# Minibinder design against a lasso peptide biosynthesis B2 protein

A phenylalanine on one strand of the target stood out in this site, with residues from three helices of the starting binder gathered around it. The target was the lasso peptide biosynthesis B2 protein from Nitrospiraceae, possibly one domain of it, and the binder had 81 residues. All structures and binding effects described here were predicted, not measured.

Target sequence: MMQNTLHRLTELSRIDWVLLPQLALASYALRIAVRMMSLPQLTRLLVSVSASPAFSVLPFPHSRCTAPKLITLAEKVVRILHRRNCCLTRSLLIFWLLKTRRESAQLLIGVSMHAAVFESHAWIMHNGEVVADSPGLVRRFISLQSF

Starting binder: DEDDEQYLALFQALKNTPDKEELKELFKQMVKAFEKAKESKNEKSVELTIQAILILAKKLNDDDEEEEFKKYYRALRAARQ

Structure prediction before any mutation:
């Protein structure tokens, strides 16, 4: 059973269409920022931005949709626009969104050696659950750091 | 190339880990990962683990290990040309 992109786009609400460009812009800003700042600096900046009265309304109007919906939209934006190696950008975007929504978010980075393949991965835990990622895949990784 | 954010995530985590005991444990794990990757001839994993080891050796002030793995890295890059 195959679903095409046009069909999925017609299922989006008007609020989704307003949010998507802002999420796209934020995703590109985060891609640049992670190359210019350390993760502790960037995560602290994202917490500060999320707490600011001037910036906490962004992405506007996030208050009109649920946190799970925001996470889903963010995952789709990153997957479509940033096809390669998007785990850190996705995790940072979702981290910011959850902090803006005053919800729990822990960004984790881990490593795995499986069948002589060394890998690293970044993901988000929200309310004790892995979001926008496969729990089975994440279990293969040993956490090195969290934010 | 295809692993850009994978590399960035790992290197960010290693550079920002302040605890020396944790860094020592990570170093041991990375050397084991390097040896497994080398035995399996997985060039991507060898390169990734060497780069991680170099960051760890520098943070641990282990000049001998840093220099040894720099030699490996230079040899690996020379062989790929």

## The helix 1 face and helix 2 edge

The first variant combined T17M and K71E. Binder Thr17, in the loop after helix 1, grazed target Gln145, while Lys71 on helix 4 had no lasting target contact. Predicted affinity was higher, and this became the running best. Met17 lay against Gln145, suggesting a benefit from its longer reach, although neither mutation was tested alone.

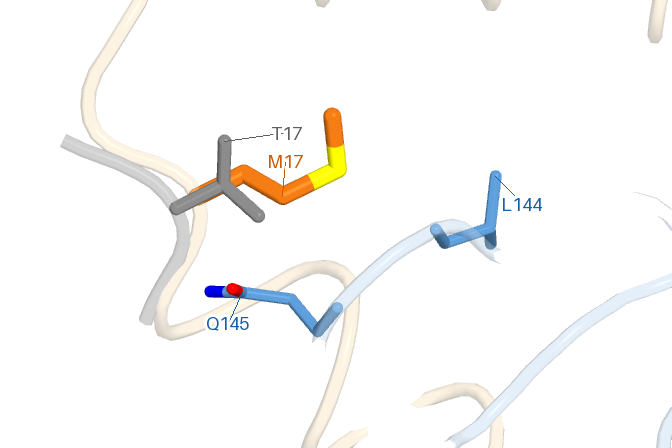
T17M beside target Leu144 and Gln145, with the old side chain gray, the new one orange and target residues blue. In every panel, a dashed line is a polar contact in that particular model; the text follows the consensus of the predictions, so the two can differ.

A13S and S40L changed a helix 1 alanine nestled against target Ile109, Leu144 and Gln145, and a helix 2 serine skimming target Ala116. Predicted affinity was much lower. Ser13 hydrogen-bonded to Gln145 but left both hydrophobic partners, and binder Glu5 lost its bonds to the target backbone at Cys87 and Leu88. A hydroxyl may have suited that nonpolar patch poorly.

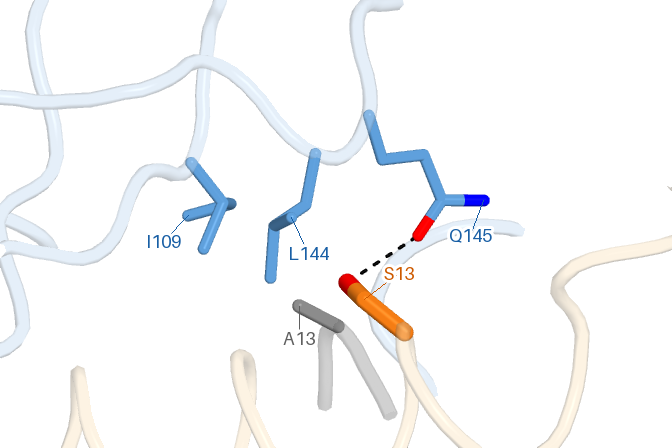
A13S with target Ile109, Leu144 and Gln145.

L8Q and L10Y replaced helix 1 leucines that touched target Arg35 and Leu88, and target Phe118, respectively. The variant had far lower predicted affinity. It could not be placed reliably, so no contacts explained the loss.

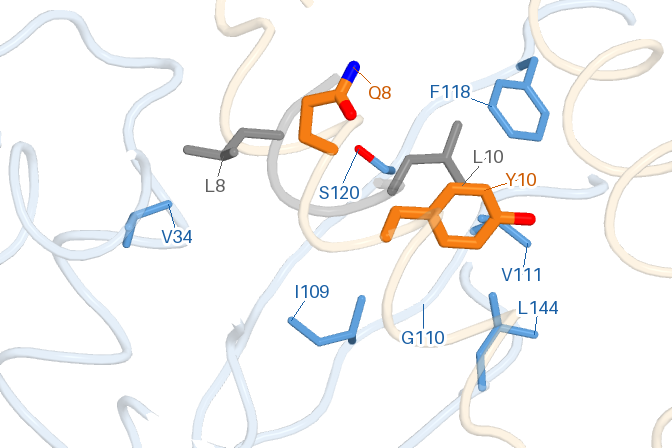
L8Q and L10Y near target Val34, Ile109, Phe118 and Ser120.

D1S altered the binder's free first residue, and K36I a helix 2 lysine resting on target Ala116. Predicted affinity came out higher, and both were kept. Ile36 reached target Met113 as well as Ala116, plausibly matching these nonpolar neighbors better than a charged side chain, though D1S may have contributed.

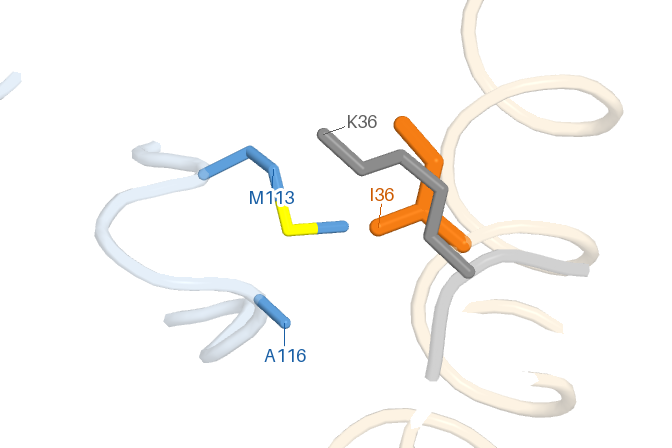
K36I with target Met113 and Ala116.

## Contacts with the target backbone

A9G removed the methyl group that met target Ile109, while S45A changed a helix 3 serine that touched target Val117 and bonded to the Phe118 backbone. Predicted affinity was far lower, and no dependable pose emerged. Losing the hydroxyl, or loosening helix 1 with glycine, could each have mattered.

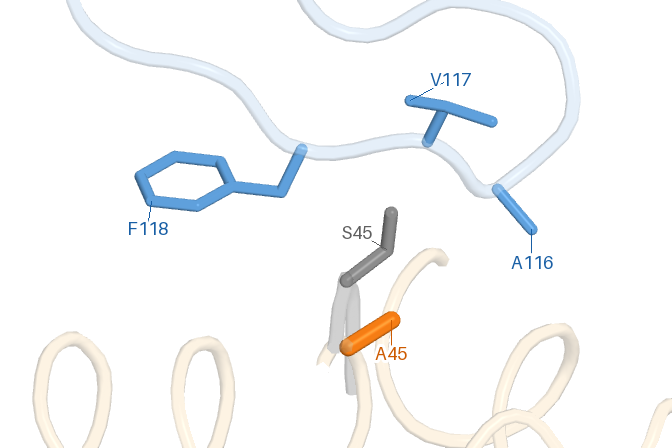
S45A beside target Ala116, Val117 and Phe118.

Q12R was paired with N16D on helix 1. Binder Gln12 had bonded to the target backbone at Val34, Met37 and Leu39, while Asn16 touched target Pro40 and bonded through its backbone to Gln145. Predicted affinity was much lower. In a shifted pose, Arg12 lost Leu39 and Asp16 merely brushed Gln145. Glutamine's amide both donates and accepts hydrogen bonds, a role that arginine's side chain, only a donor, probably could not fill.

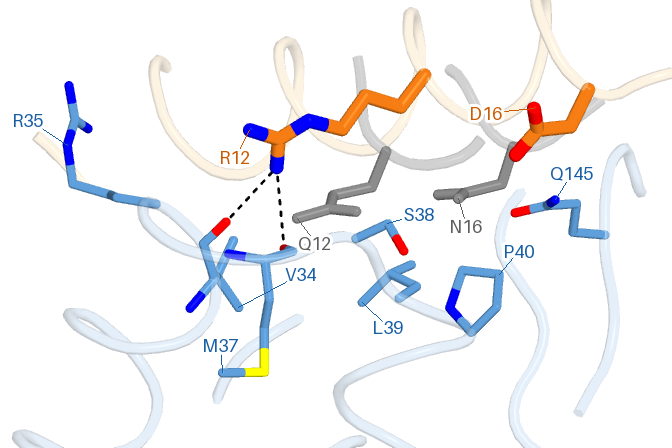
Q12R and N16D with target Val34, Met37, Leu39, Pro40 and Gln145.

E2L replaced a glutamate in the binder's opening loop that hydrogen-bonded to target Asn85, and A37L a helix 2 alanine just reaching target Ala116. The pair gave far lower predicted affinity. Leu37 met target Ala116 and Val117, but Leu2 found no steady partner and binder Thr49 left target Phe118. Bulk at position 37 may have disturbed the neighboring fit.

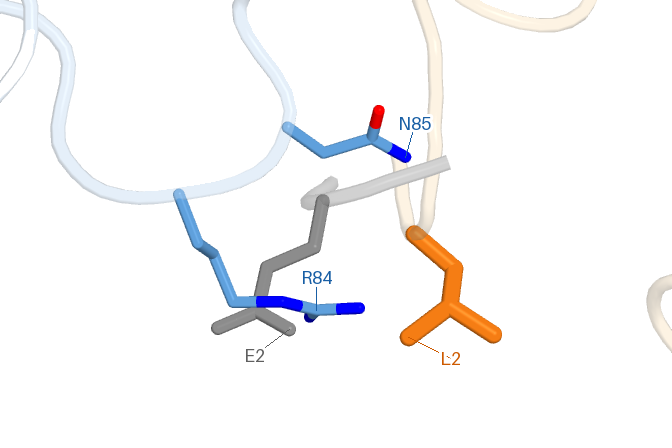
E2L near target Arg84 and Asn85.

## Along helix 1

E2G and N16S changed the binder residues facing target Asn85 and Pro40, respectively. Predicted affinity was about the same, and the running best stood. Ser16 added contact with target Phe147 and another bond to Gln145, while Gly2 nearly lost Asn85 and binder Ala13 and Met17 left Gln145. Gains and losses may have cancelled.

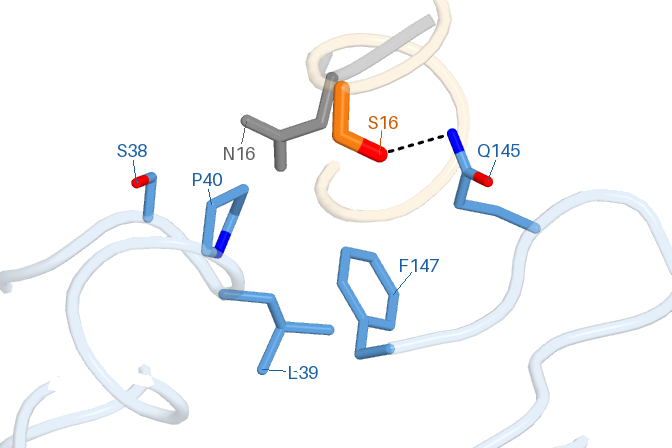
N16S with target Pro40, Gln145 and Phe147.

L8E and A9L altered the leucine against target Arg35 and Leu88 and the alanine against target Ile109. Predicted affinity was much lower. Without a trustworthy pose, charge beside Leu88 and crowding at Ile109 remained only possible explanations.

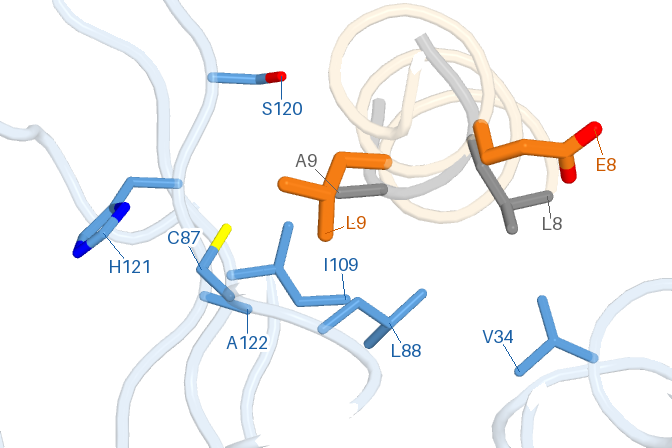
L8E and A9L near target Val34, Leu88 and Ile109.

Y7E replaced a tyrosine grazing target Ser120, and N16V the asparagine at target Pro40 and Gln145. Predicted affinity was essentially unchanged, and neither was kept. Val16 rested against target Pro40, Gln145 and Phe147 without the hydrogen bond, suggesting that nonpolar contact could substitute there.

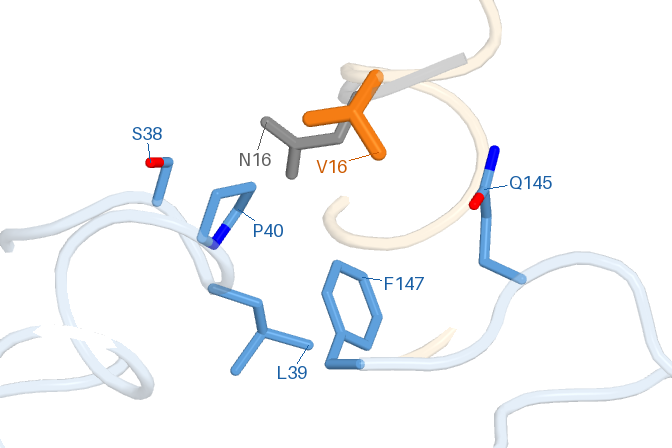
N16V with target Pro40, Gln145 and Phe147.

Q6L changed a glutamine hydrogen-bonded to target Ser120, while I36V shortened the isoleucine on target Met113 and Ala116. Predicted affinity stayed roughly level, leaving the running best in place. The binder shifted, with Leu6 against target Cys87, Ser120 and His121 and Val36 scarcely reaching Ala116. Binder Glu5 lost its bonds to target Cys87 and Leu88, perhaps offset by a new salt bridge from binder Glu2 to target Arg31.

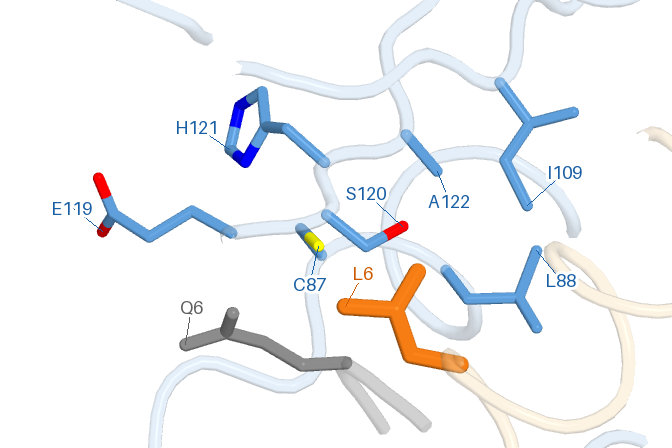
Q6L beside target Cys87, Ser120 and His121.

Q6N and L8A shortened the residue bonded to target Ser120 and the one touching target Arg35 and Leu88. This gave far lower predicted affinity. The pose moved, Asn6 made only glancing contacts, and Ala8 made no steady ones. Alanine was probably too small to replace leucine's hydrophobic surface.

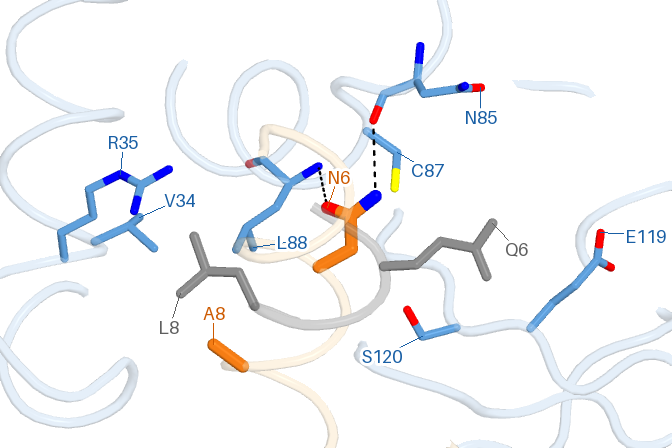
Q6N and L8A with target Arg35, Cys87, Leu88 and Ser120.

## Around the target's Asn85 and Ala116 loops

E2M and S40L replaced the glutamate bonded to target Asn85 and the serine at the edge of target Ala116. Predicted affinity was much lower, with no reliable placement to interpret. Both variants containing S40L thus fared badly, although neither isolated it.

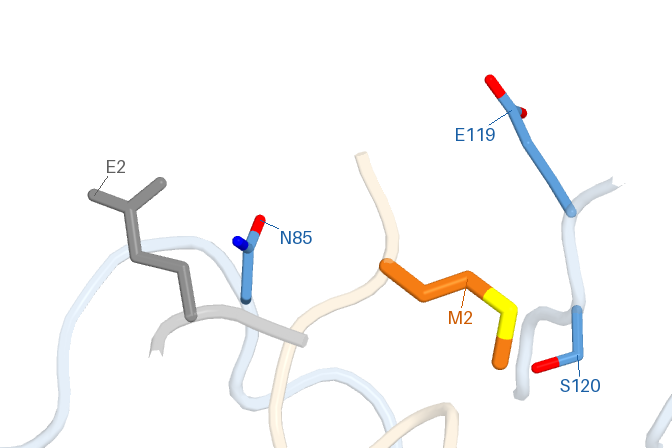
E2M, overlaid on the earlier design's pose, near target Asn85, Glu119 and Ser120.

S1Q changed the unengaged first residue, and Q6H the glutamine bonded to target Ser120. The result was lower predicted affinity. His6 kept the Ser120 bonds, added one to target His121 and touched target Asn85 and Cys87, but binder Ala13 and Met17 lost target Gln145. Extra contact at one end of helix 1 may have cost fit at the other.

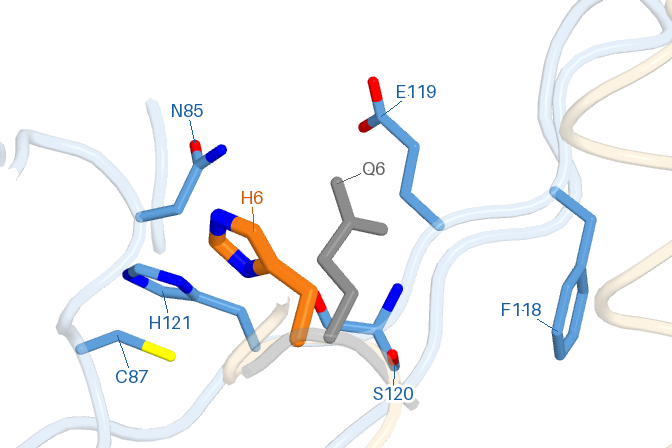
Q6H with target Asn85, Cys87, Ser120 and His121.

N42H altered a binder loop residue lightly touching target Ala116 and Val117, and E65T a helix 4 residue with no stable target contact. Predicted affinity was higher, and both joined the running best. His42 settled against Val117, binder Asn16 gained target Phe147, and binder Met17 moved from target Gln145 to Leu144. The histidine ring may have offered valine a broader surface, though its effect was not separated from E65T.

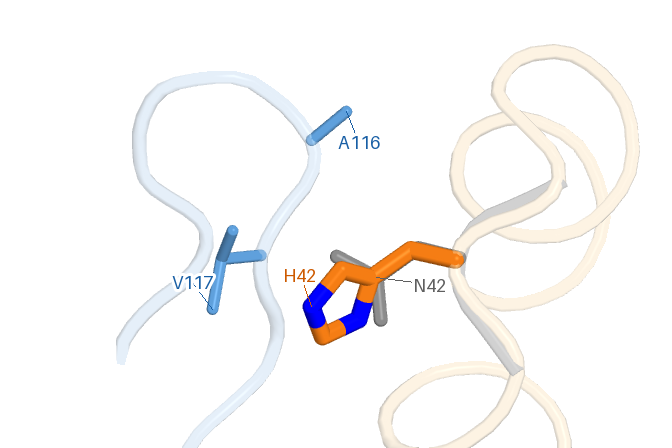
N42H beside target Ala116 and Val117.

## Helices 1 and 2 across the site

N16S replaced the asparagine at target Pro40, Gln145 and Phe147, and A37T the alanine skimming target Met113 and Ala116. Predicted affinity was far lower. Ser16 gained a bond to Gln145 but lost Phe147, and Thr37 only grazed Ala116. Since N16S had appeared in a neutral variant, suspicion fell more on enlarging position 37.

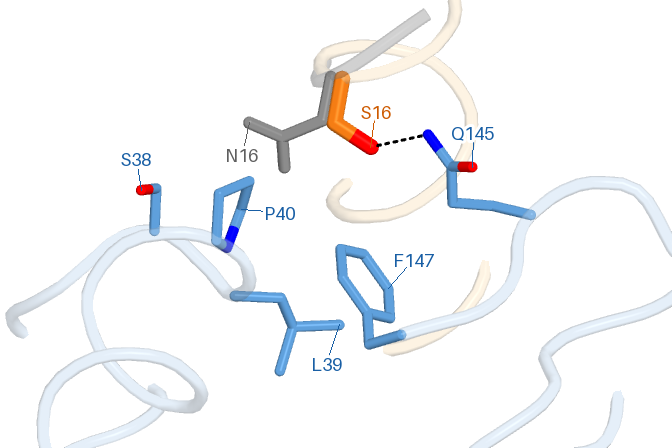
N16S near target Pro40, Gln145 and Phe147.

Q12W and A13T changed the glutamine bonded to target Val34, Met37 and Leu39 and the alanine against target Ile109, Leu144 and Gln145. The variant's predicted affinity was lower. In a displaced pose, Trp12 touched only target Ser38, and Thr13 only Gln145, with a hydrogen bond. Losing the backbone bonds and the snug nonpolar fit probably outweighed that gain.

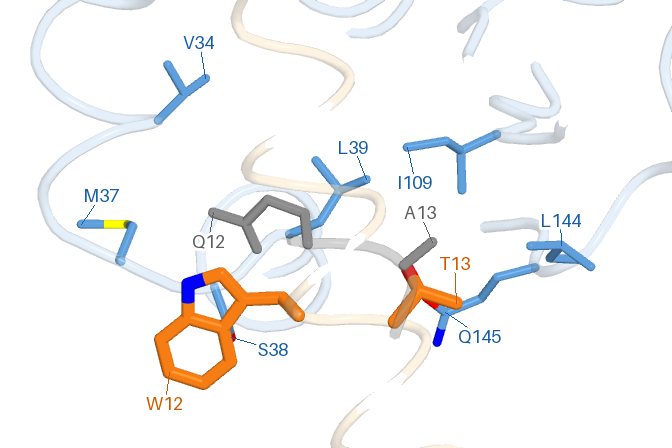
Q12W and A13T with target Val34, Ser38, Ile109, Leu144 and Gln145.

L8I reshaped the leucine against target Arg35 and Leu88, while A33G trimmed a helix 2 alanine in faint contact with target Met113 and Phe118. Predicted affinity was much lower. The binder shifted, Ile8 only brushed target Val34 and Arg35, and Gly33 lost Phe118. Branching nearer the backbone may have fitted poorly, or glycine may have weakened helix 2.

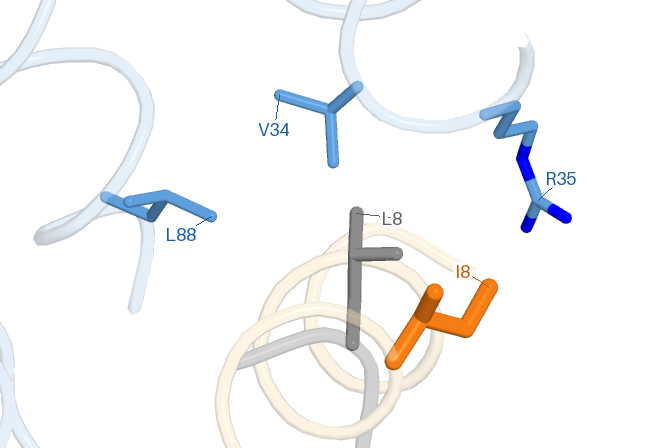
L8I beside target Val34, Arg35 and Leu88.

## The whole interface

The overall best carried D1S, T17M, K36I, N42H, E65T and K71E. Its interface was confidently modelled, and its predicted affinity was far higher than the starting design's.

Final binder: SEDDEQYLALFQALKNMPDKEELKELFKQMVKAFEIAKESKHEKSVELTIQAILILAKKLNDDDTEEEFKEYYRALRAARQ

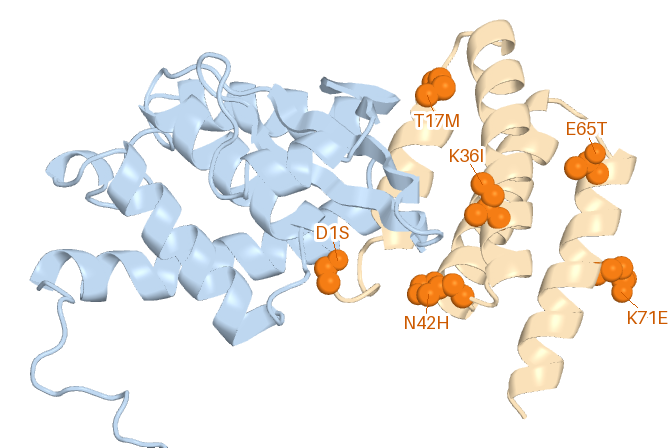
The final complex, with the target pale blue, the binder pale orange and side chains that differ from the start as orange spheres.

The predictions favored a binder whose polar side chains engaged the target backbone: Glu5 at target Cys87 to Thr89, Gln6 at Ser120, Gln12 at Val34, Met37 and Leu39, and Ser45 at Phe118. They also favored leucine at binder position 8 against target Arg35 and Leu88, and small alanines at 9 and 13 against target Ile109. Binder Met30, Leu48 and Thr49 covered target Phe118, and binder Leu26 met target Leu144. At the edges, the preferred side chains offered nonpolar or ring surfaces: Met17 at target Leu144, Ile36 at Met113 and Ala116, and His42 at Val117.

Binder position 16 appeared more tolerant, accepting serine or valine in some combinations. Because mutations came in pairs, individual blame remained uncertain, but the predictions argued against replacing binder Leu8, Ala9, Gln12 or Ser45, adding a hydroxyl at 13, or adding bulk at 37 or 40.